# Minibinder mutants against a Nonomuraea NlpC family hydrolase

The target is a cell wall-associated NlpC family hydrolase from Nonomuraea.

Target sequence: MTRKRPALAAVLLFCCMGSGYESVNAGERALNAALEMRGVPYSWGGGGANGPSFGIGRGATTVGFDCSGLTQYAWARAGVRIKRTARGQWRNGWPVPEGQVRPGDLVFYDSNPVSPGPEHVGIAVDGERIVHASSTGGFVTFAPLVRRGYMGAVRPAETAPTTSEAATG

Starting binder: FDEDFEEAVRLYEANDEAGLKEFLKEKFPNFRAEGSIDDSDPQMLKKAIIYYLLKLVNDSDPEDKEEYREEIELYKALLAA

Here is the predicted structure of the unmutated complex.
């Protein structure tokens, strides 16, 4: 096990004197999982709920994530299964107005309005930045949240309803 | 490209997933969809279909595979329009 897990847990235990009993919500868990993937290469068609993987085509030799593979991974770590494609993710969550974006929200981009859906997706860090698997030749990194092609944001599930129901079922 | 694209679609429509996988491996071993796939150009739509066919034959998760079929049908419909 890496040192960052024990150190993070120890820091959380010490630093939670004020409101530390409140659990990290699903969006924050998803964001944290995505942040741990920074530096992982972009791989066309790569990755998903179970982690980074070889992609397809030119991505077949690169272990990593495409944009929606990273978001699927991140939310799977929070106990929520989202769709594998950006378009599927766009259609299957609660719309979030730009001023109300929270950590873990999915942020979508589409530079061509005649295409059938978003071309790209990232995970909100806050109201100003995303983390995303950028593009071929790139890696998981930060980018501005408001940028060219901004289409909107979606919140998959605030209370992770499948997590609670899966625990009882 | 166009001839190979048509054959890939034919194999997909015939539900011949094993044949499709072998055909795609032979004809599209290093396939790339360049940068943005936001162009409504018919060739970009065909490239999107090939991408999802490759995902379909190379992924084992049934829910993800069904999602890929939905994308393929959407892009086929756009291409036909």
């Amino acid at each position: 096990m890496t040192r960052k897990r024990p150190a993070l847990a120890a820091v959380l235990l010490f630093c939670c004197m004020g409101s530390g009993y409140e659990s990290v919500n699903a969006g924050e868990r998803a964001l944290n999982a995505a942040l741990e993937m920074r530096g992982v290469p972009y791989s066309w068609g790569g990755g998903g709920a179970n982690g980074p993987s070889f992609g397809i085509g030119r991505g077949a030799t690169t272990v990593g994530f495409d944009c929606s593979g990273l978001t699927q991974y991140a939310w799977a770590r929070a106990g929520v299964r989202i769709k594998r494609t950006a378009r599927g993710q766009w259609r299957n969550g609660w719309p979030v107005p730009e001023g109300q974006v929270r950590p873990g929200d999915l942020v979508f981009y589409d530079s061509n309005p005649v295409s059938p859906g978003p071309e790209h997706v990232g995970i909100a860090v806050d109201g100003e930045r995303i983390v995303h698997a950028s593009s071929t030749g790139g890696f998981v990194t930060f980018a501005p949240l408001v940028r060219r092609g901004y289409m909107g944001a979606v919140r998959p599930a605030e209370t992770a309803p499948t997590t609670s129901e899966a625990a009882t079922g | 490209f166009d001839e190979d694209f048509e054959e890939a679609v034919r194999l997909y429509e015939a539900n011949d997933e094993a044949g499709l996988k072998e055909f795609l491996k032979e004809k599209f071993p290093n396939f790339r969809a360049e940068g943005s796939i936001d162009d409504s150009d018919p060739q970009m739509l065909k490239k999107a279909i090939i991408y999802y066919l490759l995902k379909l034959v190379n992924d084992s998760d049934p829910e993800d595979k069904e999602e890929y079929r939905e994308e393929i049908e959407l892009y086929k419909a756009l291409l036909a329009a």

All structures and outcomes here are computed predictions, untested by experiment.

## p.Asp61Tyr and p.Asp64Tyr

Together, p.Asp61Tyr and p.Asp64Tyr appear to impair predicted binding. Both binder aspartates form salt bridges with target Arg81, which neutral tyrosines cannot replace. The mutant has no reliable pose, so that explanation is an inference.

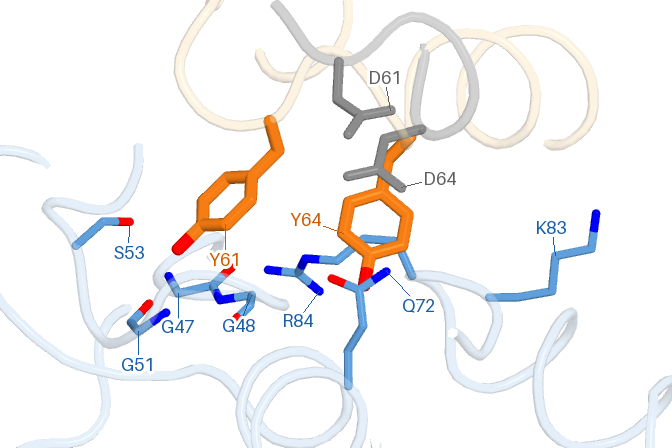
p.Asp61Tyr and p.Asp64Tyr laid onto the earlier pose near target Gln72 and Arg84, with old side chains gray, new ones orange and target residues blue. Here and below, any dashes link polar atoms that lie close in one sampled model; some don't hold up in repeat predictions, and the text doesn't count them.

## p.Ala33Leu, p.Ser40Ala and p.Glu67Asn

Combining p.Ala33Leu, p.Ser40Ala and p.Glu67Asn seems to diminish modelled affinity. The binder cannot be placed confidently. Its original Glu67 hydrogen-bonds to target Thr85 and the backbone of Arg84, which a shorter asparagine may struggle to match.

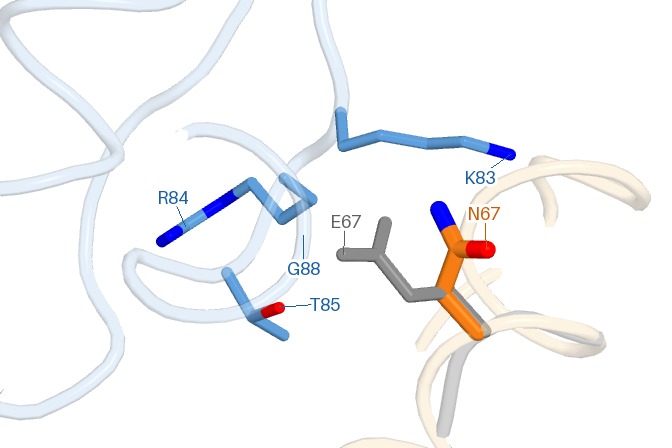
p.Glu67Asn on the earlier pose, beside target Arg84 and Thr85.

## p.Arg32Gln and p.Glu71Thr

Carrying p.Arg32Gln and p.Glu71Thr, the binder is predicted to bind less well than the starting design. Gln32 removes a positive charge near target Arg58, but Thr71 gives up a salt bridge to target Arg87, perhaps the greater cost. The resulting pose is uncertain.

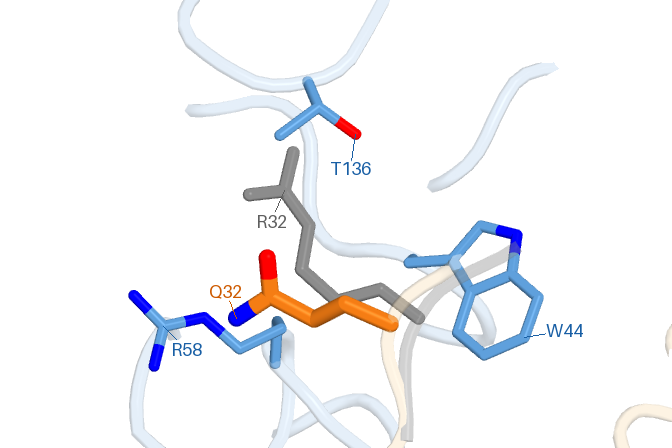
p.Arg32Gln on the earlier pose, beside target Trp44 and Arg58.

## p.Asp39Ala and p.Asp64Asn

The pair p.Asp39Ala and p.Asp64Asn appears to improve predicted binding, giving the best design so far. In binder helix 4, Asn64 keeps contact with target Gln72 and Arg84 and trades the Arg81 salt bridge for a hydrogen bond. Binder Glu63 now pairs with that arginine, and binder Ile37 gains a backbone hydrogen bond to target Asn112. Loop position 39 only grazes the target either way. Both mutations carry forward.

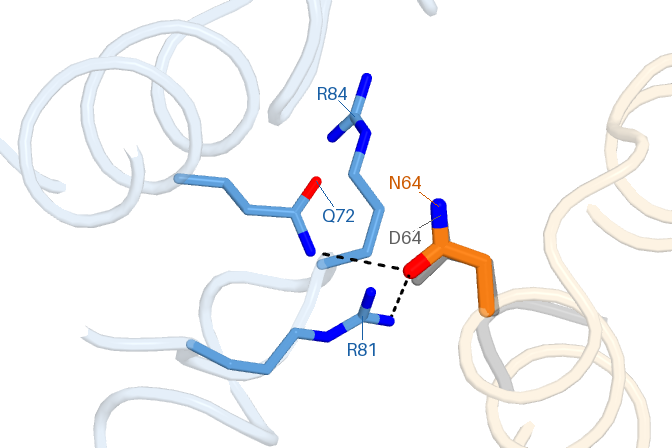
p.Asp64Asn with target Gln72, Arg81 and Arg84.

## p.Arg32Ser and p.Tyr51Lys

Adding p.Arg32Ser and p.Tyr51Lys seems to enhance modelled affinity greatly, and both are kept. Binder Ser32 rests against target Trp44 and Arg58, plausibly relieving repulsion between the arginines. In helix 3, Lys51 retains the tyrosine's contact with target Trp44 but not Gly45 or Ile56. In the binder loop, Ala33 swaps packing on Trp44 for a backbone hydrogen bond, Glu34 settles against target Tyr42 and Trp44, and Ile37 loses its hydrogen bond.

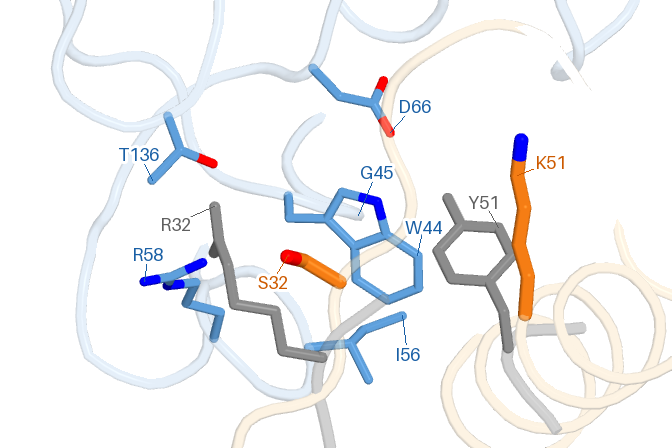
p.Arg32Ser and p.Tyr51Lys with target Trp44, Ile56 and Arg58.

## p.Ser36Asn and p.Glu71Ser

With p.Ser36Asn and p.Glu71Ser, predicted binding falls far below the best design so far. Binder Asn36 still hydrogen-bonds to target Asp110 and reaches Ser111 and Asn112, but leaves Glu119. Binder Ser71 loses the salt bridge to target Arg87. Either loss could matter.

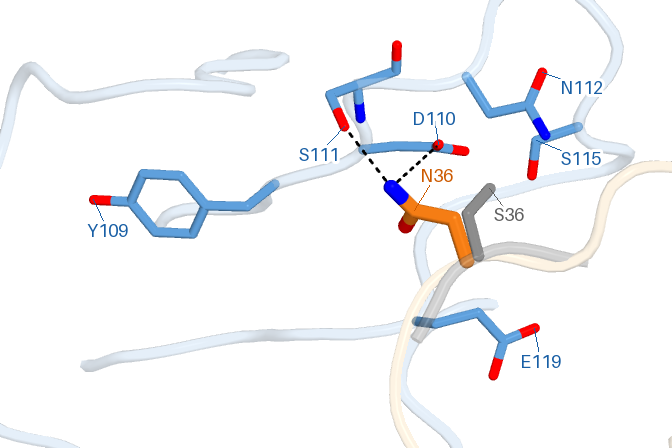
p.Ser36Asn with target Asp110, Ser111 and Glu119.

## p.Asn30Asp, p.Ser32Val and p.Glu67Asp

Together, p.Asn30Asp, p.Ser32Val and p.Glu67Asp appear to leave predicted binding about the same, and are not kept. Binder position 30 is peripheral, and Val32 packs as serine does. Asp67 loses target Thr85 but pairs with Arg81, while binder Glu71 picks up the threonine, possibly compensating.

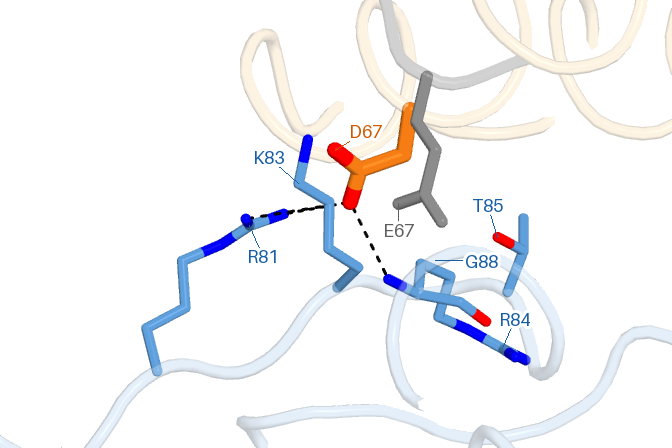
p.Glu67Asp with target Arg81, Arg84 and Thr85.

## p.Ser32Gly and p.Glu67Trp

Introducing p.Ser32Gly and p.Glu67Trp seems to diminish computed affinity sharply. Binder Gly32 exchanges packing for backbone hydrogen bonds with target Trp44 and Arg58. Trp67 lies against target Ile82, Lys83 and Arg84 without the glutamate's hydrogen bonds, suggesting that bulk substitutes poorly for them.

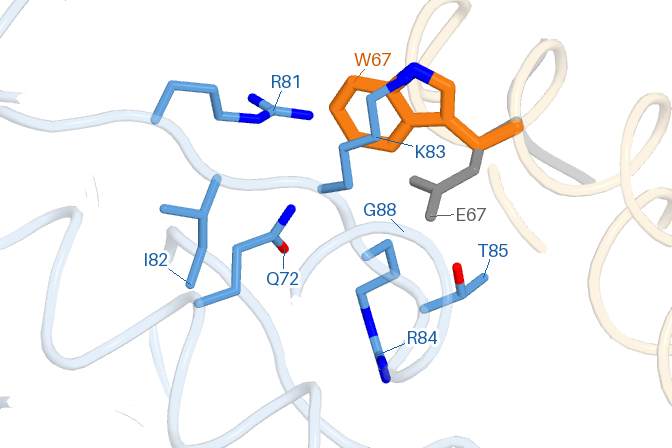
p.Glu67Trp with target Ile82, Lys83, Arg84 and Thr85.

## p.Glu34Ser, p.Asp38Trp and p.Glu71Trp

Carrying p.Glu34Ser, p.Asp38Trp and p.Glu71Trp, the binder is expected to bind far more weakly than the best design so far. No dependable pose emerges. Binder Asp38 has little contact to lose, but Glu34 hydrogen-bonds to target Thr136 and Glu71 pairs with target Arg87, so removing the glutamates plausibly hurts.

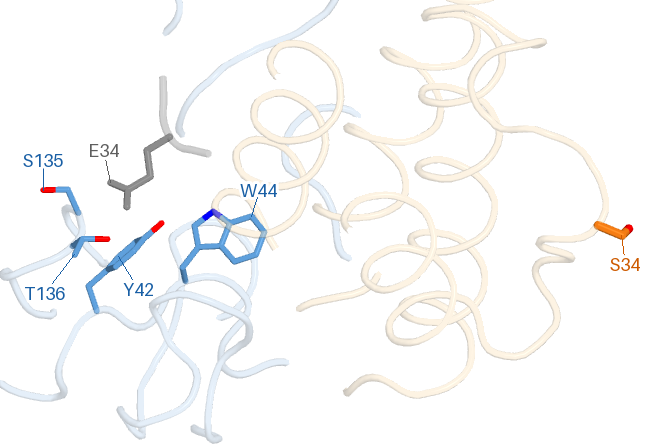
p.Glu34Ser on the earlier pose, beside target Tyr42, Trp44 and Thr136.

## p.Gly35Lys and p.Asn64Glu

The pair p.Gly35Lys and p.Asn64Glu appears to impair predicted binding severely. The binder loop may need glycine's flexibility near target Glu119, or glutamate may be too long for asparagine's place by target Arg81 and Arg84. Without a trustworthy pose, both remain guesses.

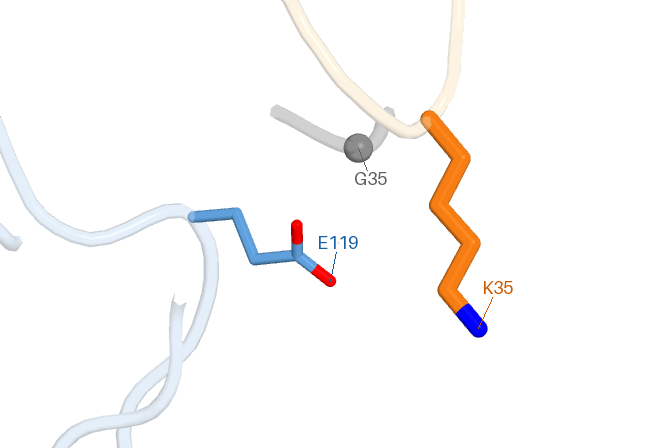
p.Gly35Lys on the earlier pose, beside target Glu119.

## p.Pro29Gln, p.Ser36Ala and p.Ile37Ala

Combining p.Pro29Gln, p.Ser36Ala and p.Ile37Ala seems to reduce modelled affinity greatly. Binder Ala36 holds on to target Glu119 but, lacking a hydroxyl, loses the hydrogen bond to Asp110. Binder positions 29 and 37 only brush the target, yet may shape the loop, since Glu34 also slips off target Tyr42 and Trp44.

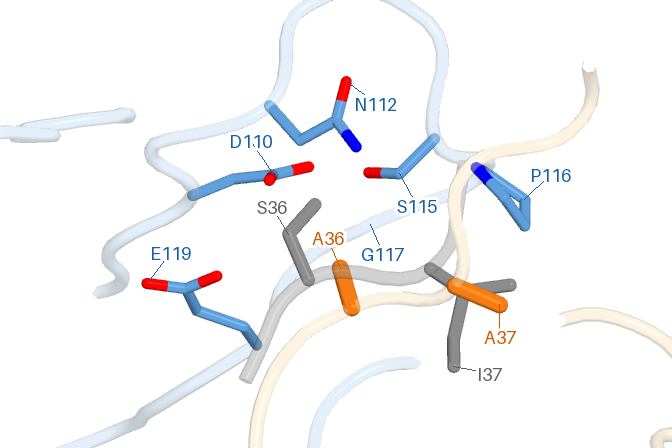
p.Ser36Ala and p.Ile37Ala with target Asp110, Asn112 and Glu119.

## p.Phe31Tyr, p.Lys55Leu and p.Glu63Met

With p.Phe31Tyr, p.Lys55Leu and p.Glu63Met, predicted binding is weaker than in the best design so far. Binder Tyr31 preserves the phenylalanine's contacts. The likelier cost is charge: Leu55 loses a salt bridge to target Asp66, along with contact to Trp44, and Met63 touches target Arg81 without pairing with it.

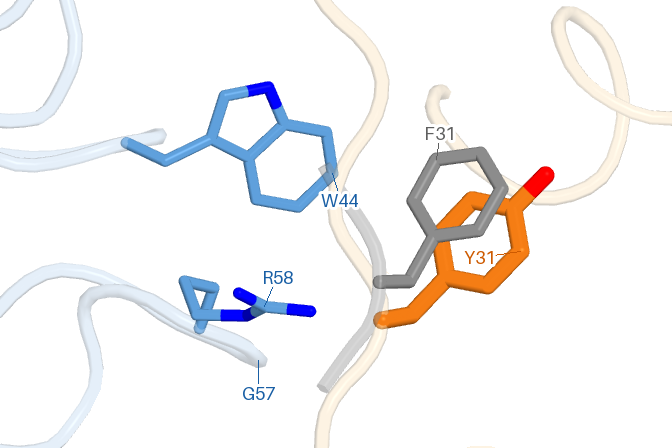
p.Phe31Tyr with target Trp44, Gly57 and Arg58.

## p.Lys51Glu and p.Leu74Pro

Together, p.Lys51Glu and p.Leu74Pro appear to weaken predicted binding drastically. Binder Glu51 still meets target Trp44, but the bridge from binder Lys55 to target Asp66 disappears, perhaps disturbed by the new negative charge. Pro74 loses leucine's contact with target Arg87 and probably distorts helix 4.

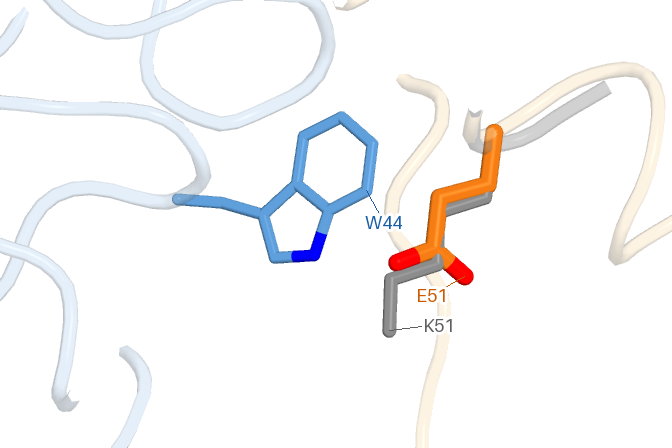
p.Lys51Glu with target Trp44.

## p.Ile37Tyr and p.Asp38Ile

Introducing p.Ile37Tyr and p.Asp38Ile seems to diminish computed affinity greatly. Both original loop residues merely skim the target. Binder Tyr37 gains a backbone hydrogen bond to target Asn112, and binder Glu34 a hydrogen bond to target Tyr42, so the contacts do not explain the drop.

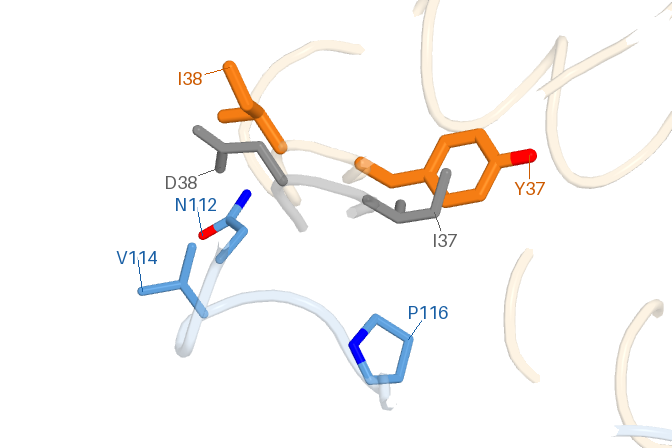
p.Ile37Tyr and p.Asp38Ile with target Asn112, Val114 and Pro116.

## p.Ser32Ile, p.Ala33Ile and p.Ser40Arg

Carrying p.Ser32Ile, p.Ala33Ile and p.Ser40Arg, the binder improves in predicted binding over the best design so far, and all three are kept. Binder Ile32 adds target Thr136 to its Trp44 and Arg58 contacts, while Ile33 retains the backbone bond to Trp44. Binder position 40, previously without a steady partner, reaches target Val114. The added packing may outweigh contacts lost between binder Glu34 and target Tyr42, and binder Lys55 and target Trp44.

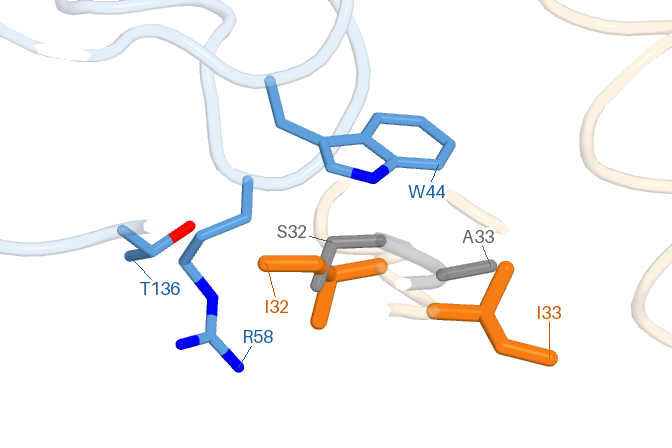
p.Ser32Ile and p.Ala33Ile with target Trp44, Arg58 and Thr136.

## p.Phe31Leu, p.Ile33Ala and p.Glu71Lys

The combination of p.Phe31Leu, p.Ile33Ala and p.Glu71Lys appears to impair predicted binding severely. The pose is unreliable, but Leu31 removes an aromatic partner for target Trp44, and Lys71 would face the like charge of target Arg87. Alanine at binder position 33 is tolerated in earlier designs, making it less suspect.

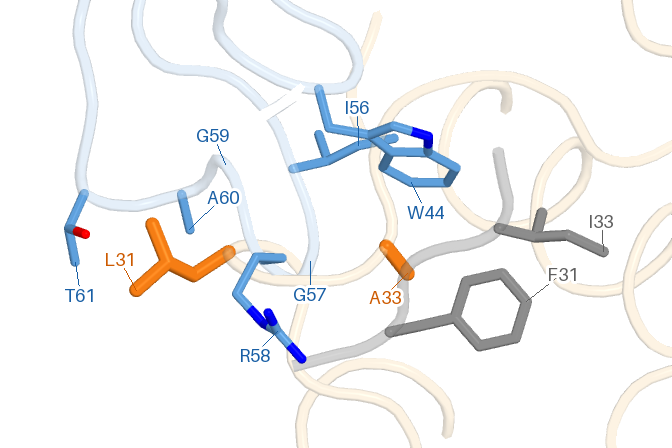
p.Phe31Leu and p.Ile33Ala on the earlier pose, beside target Trp44 and Arg58.

## The final design and what the target favors

The best design overall carries p.Arg32Ile, p.Ala33Ile, p.Asp39Ala, p.Ser40Arg, p.Tyr51Lys and p.Asp64Asn. Its interface is confidently modelled, and its predicted binding far exceeds that of the start.

Final binder: FDEDFEEAVRLYEANDEAGLKEFLKEKFPNFIIEGSIDARDPQMLKKAIIKYLLKLVNDSDPENKEEYREEIELYKALLAA

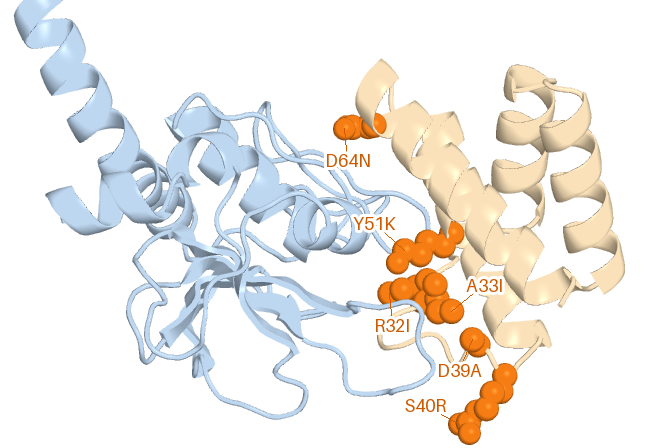
The final complex, target pale blue and binder pale orange, with side chains that differ from the start as orange spheres.

Because the mutations come in groups, preferences at single positions are inferred. In the binder loop, the predictions favor an aromatic residue at 31 against target Trp44, and an uncharged side chain such as isoleucine at 32 beside target Arg58. They also favor hydrogen bonds from binder Glu34 and Ser36 to target Thr136 and Asp110, respectively.

On the binder's helices, they favor lysines at 51 and 55, facing target Trp44 and Asp66. The target's basic stretch from Arg81 to Arg87 suits acids at binder positions 61, 63, 67 and 71, with asparagine at 64 and leucine at 74. They argue against removing those charges, especially Glu71, putting bulky aromatics in place of the acids, introducing proline into helix 4, or assuming that lightly contacting loop positions such as 37 and 38 are free to change.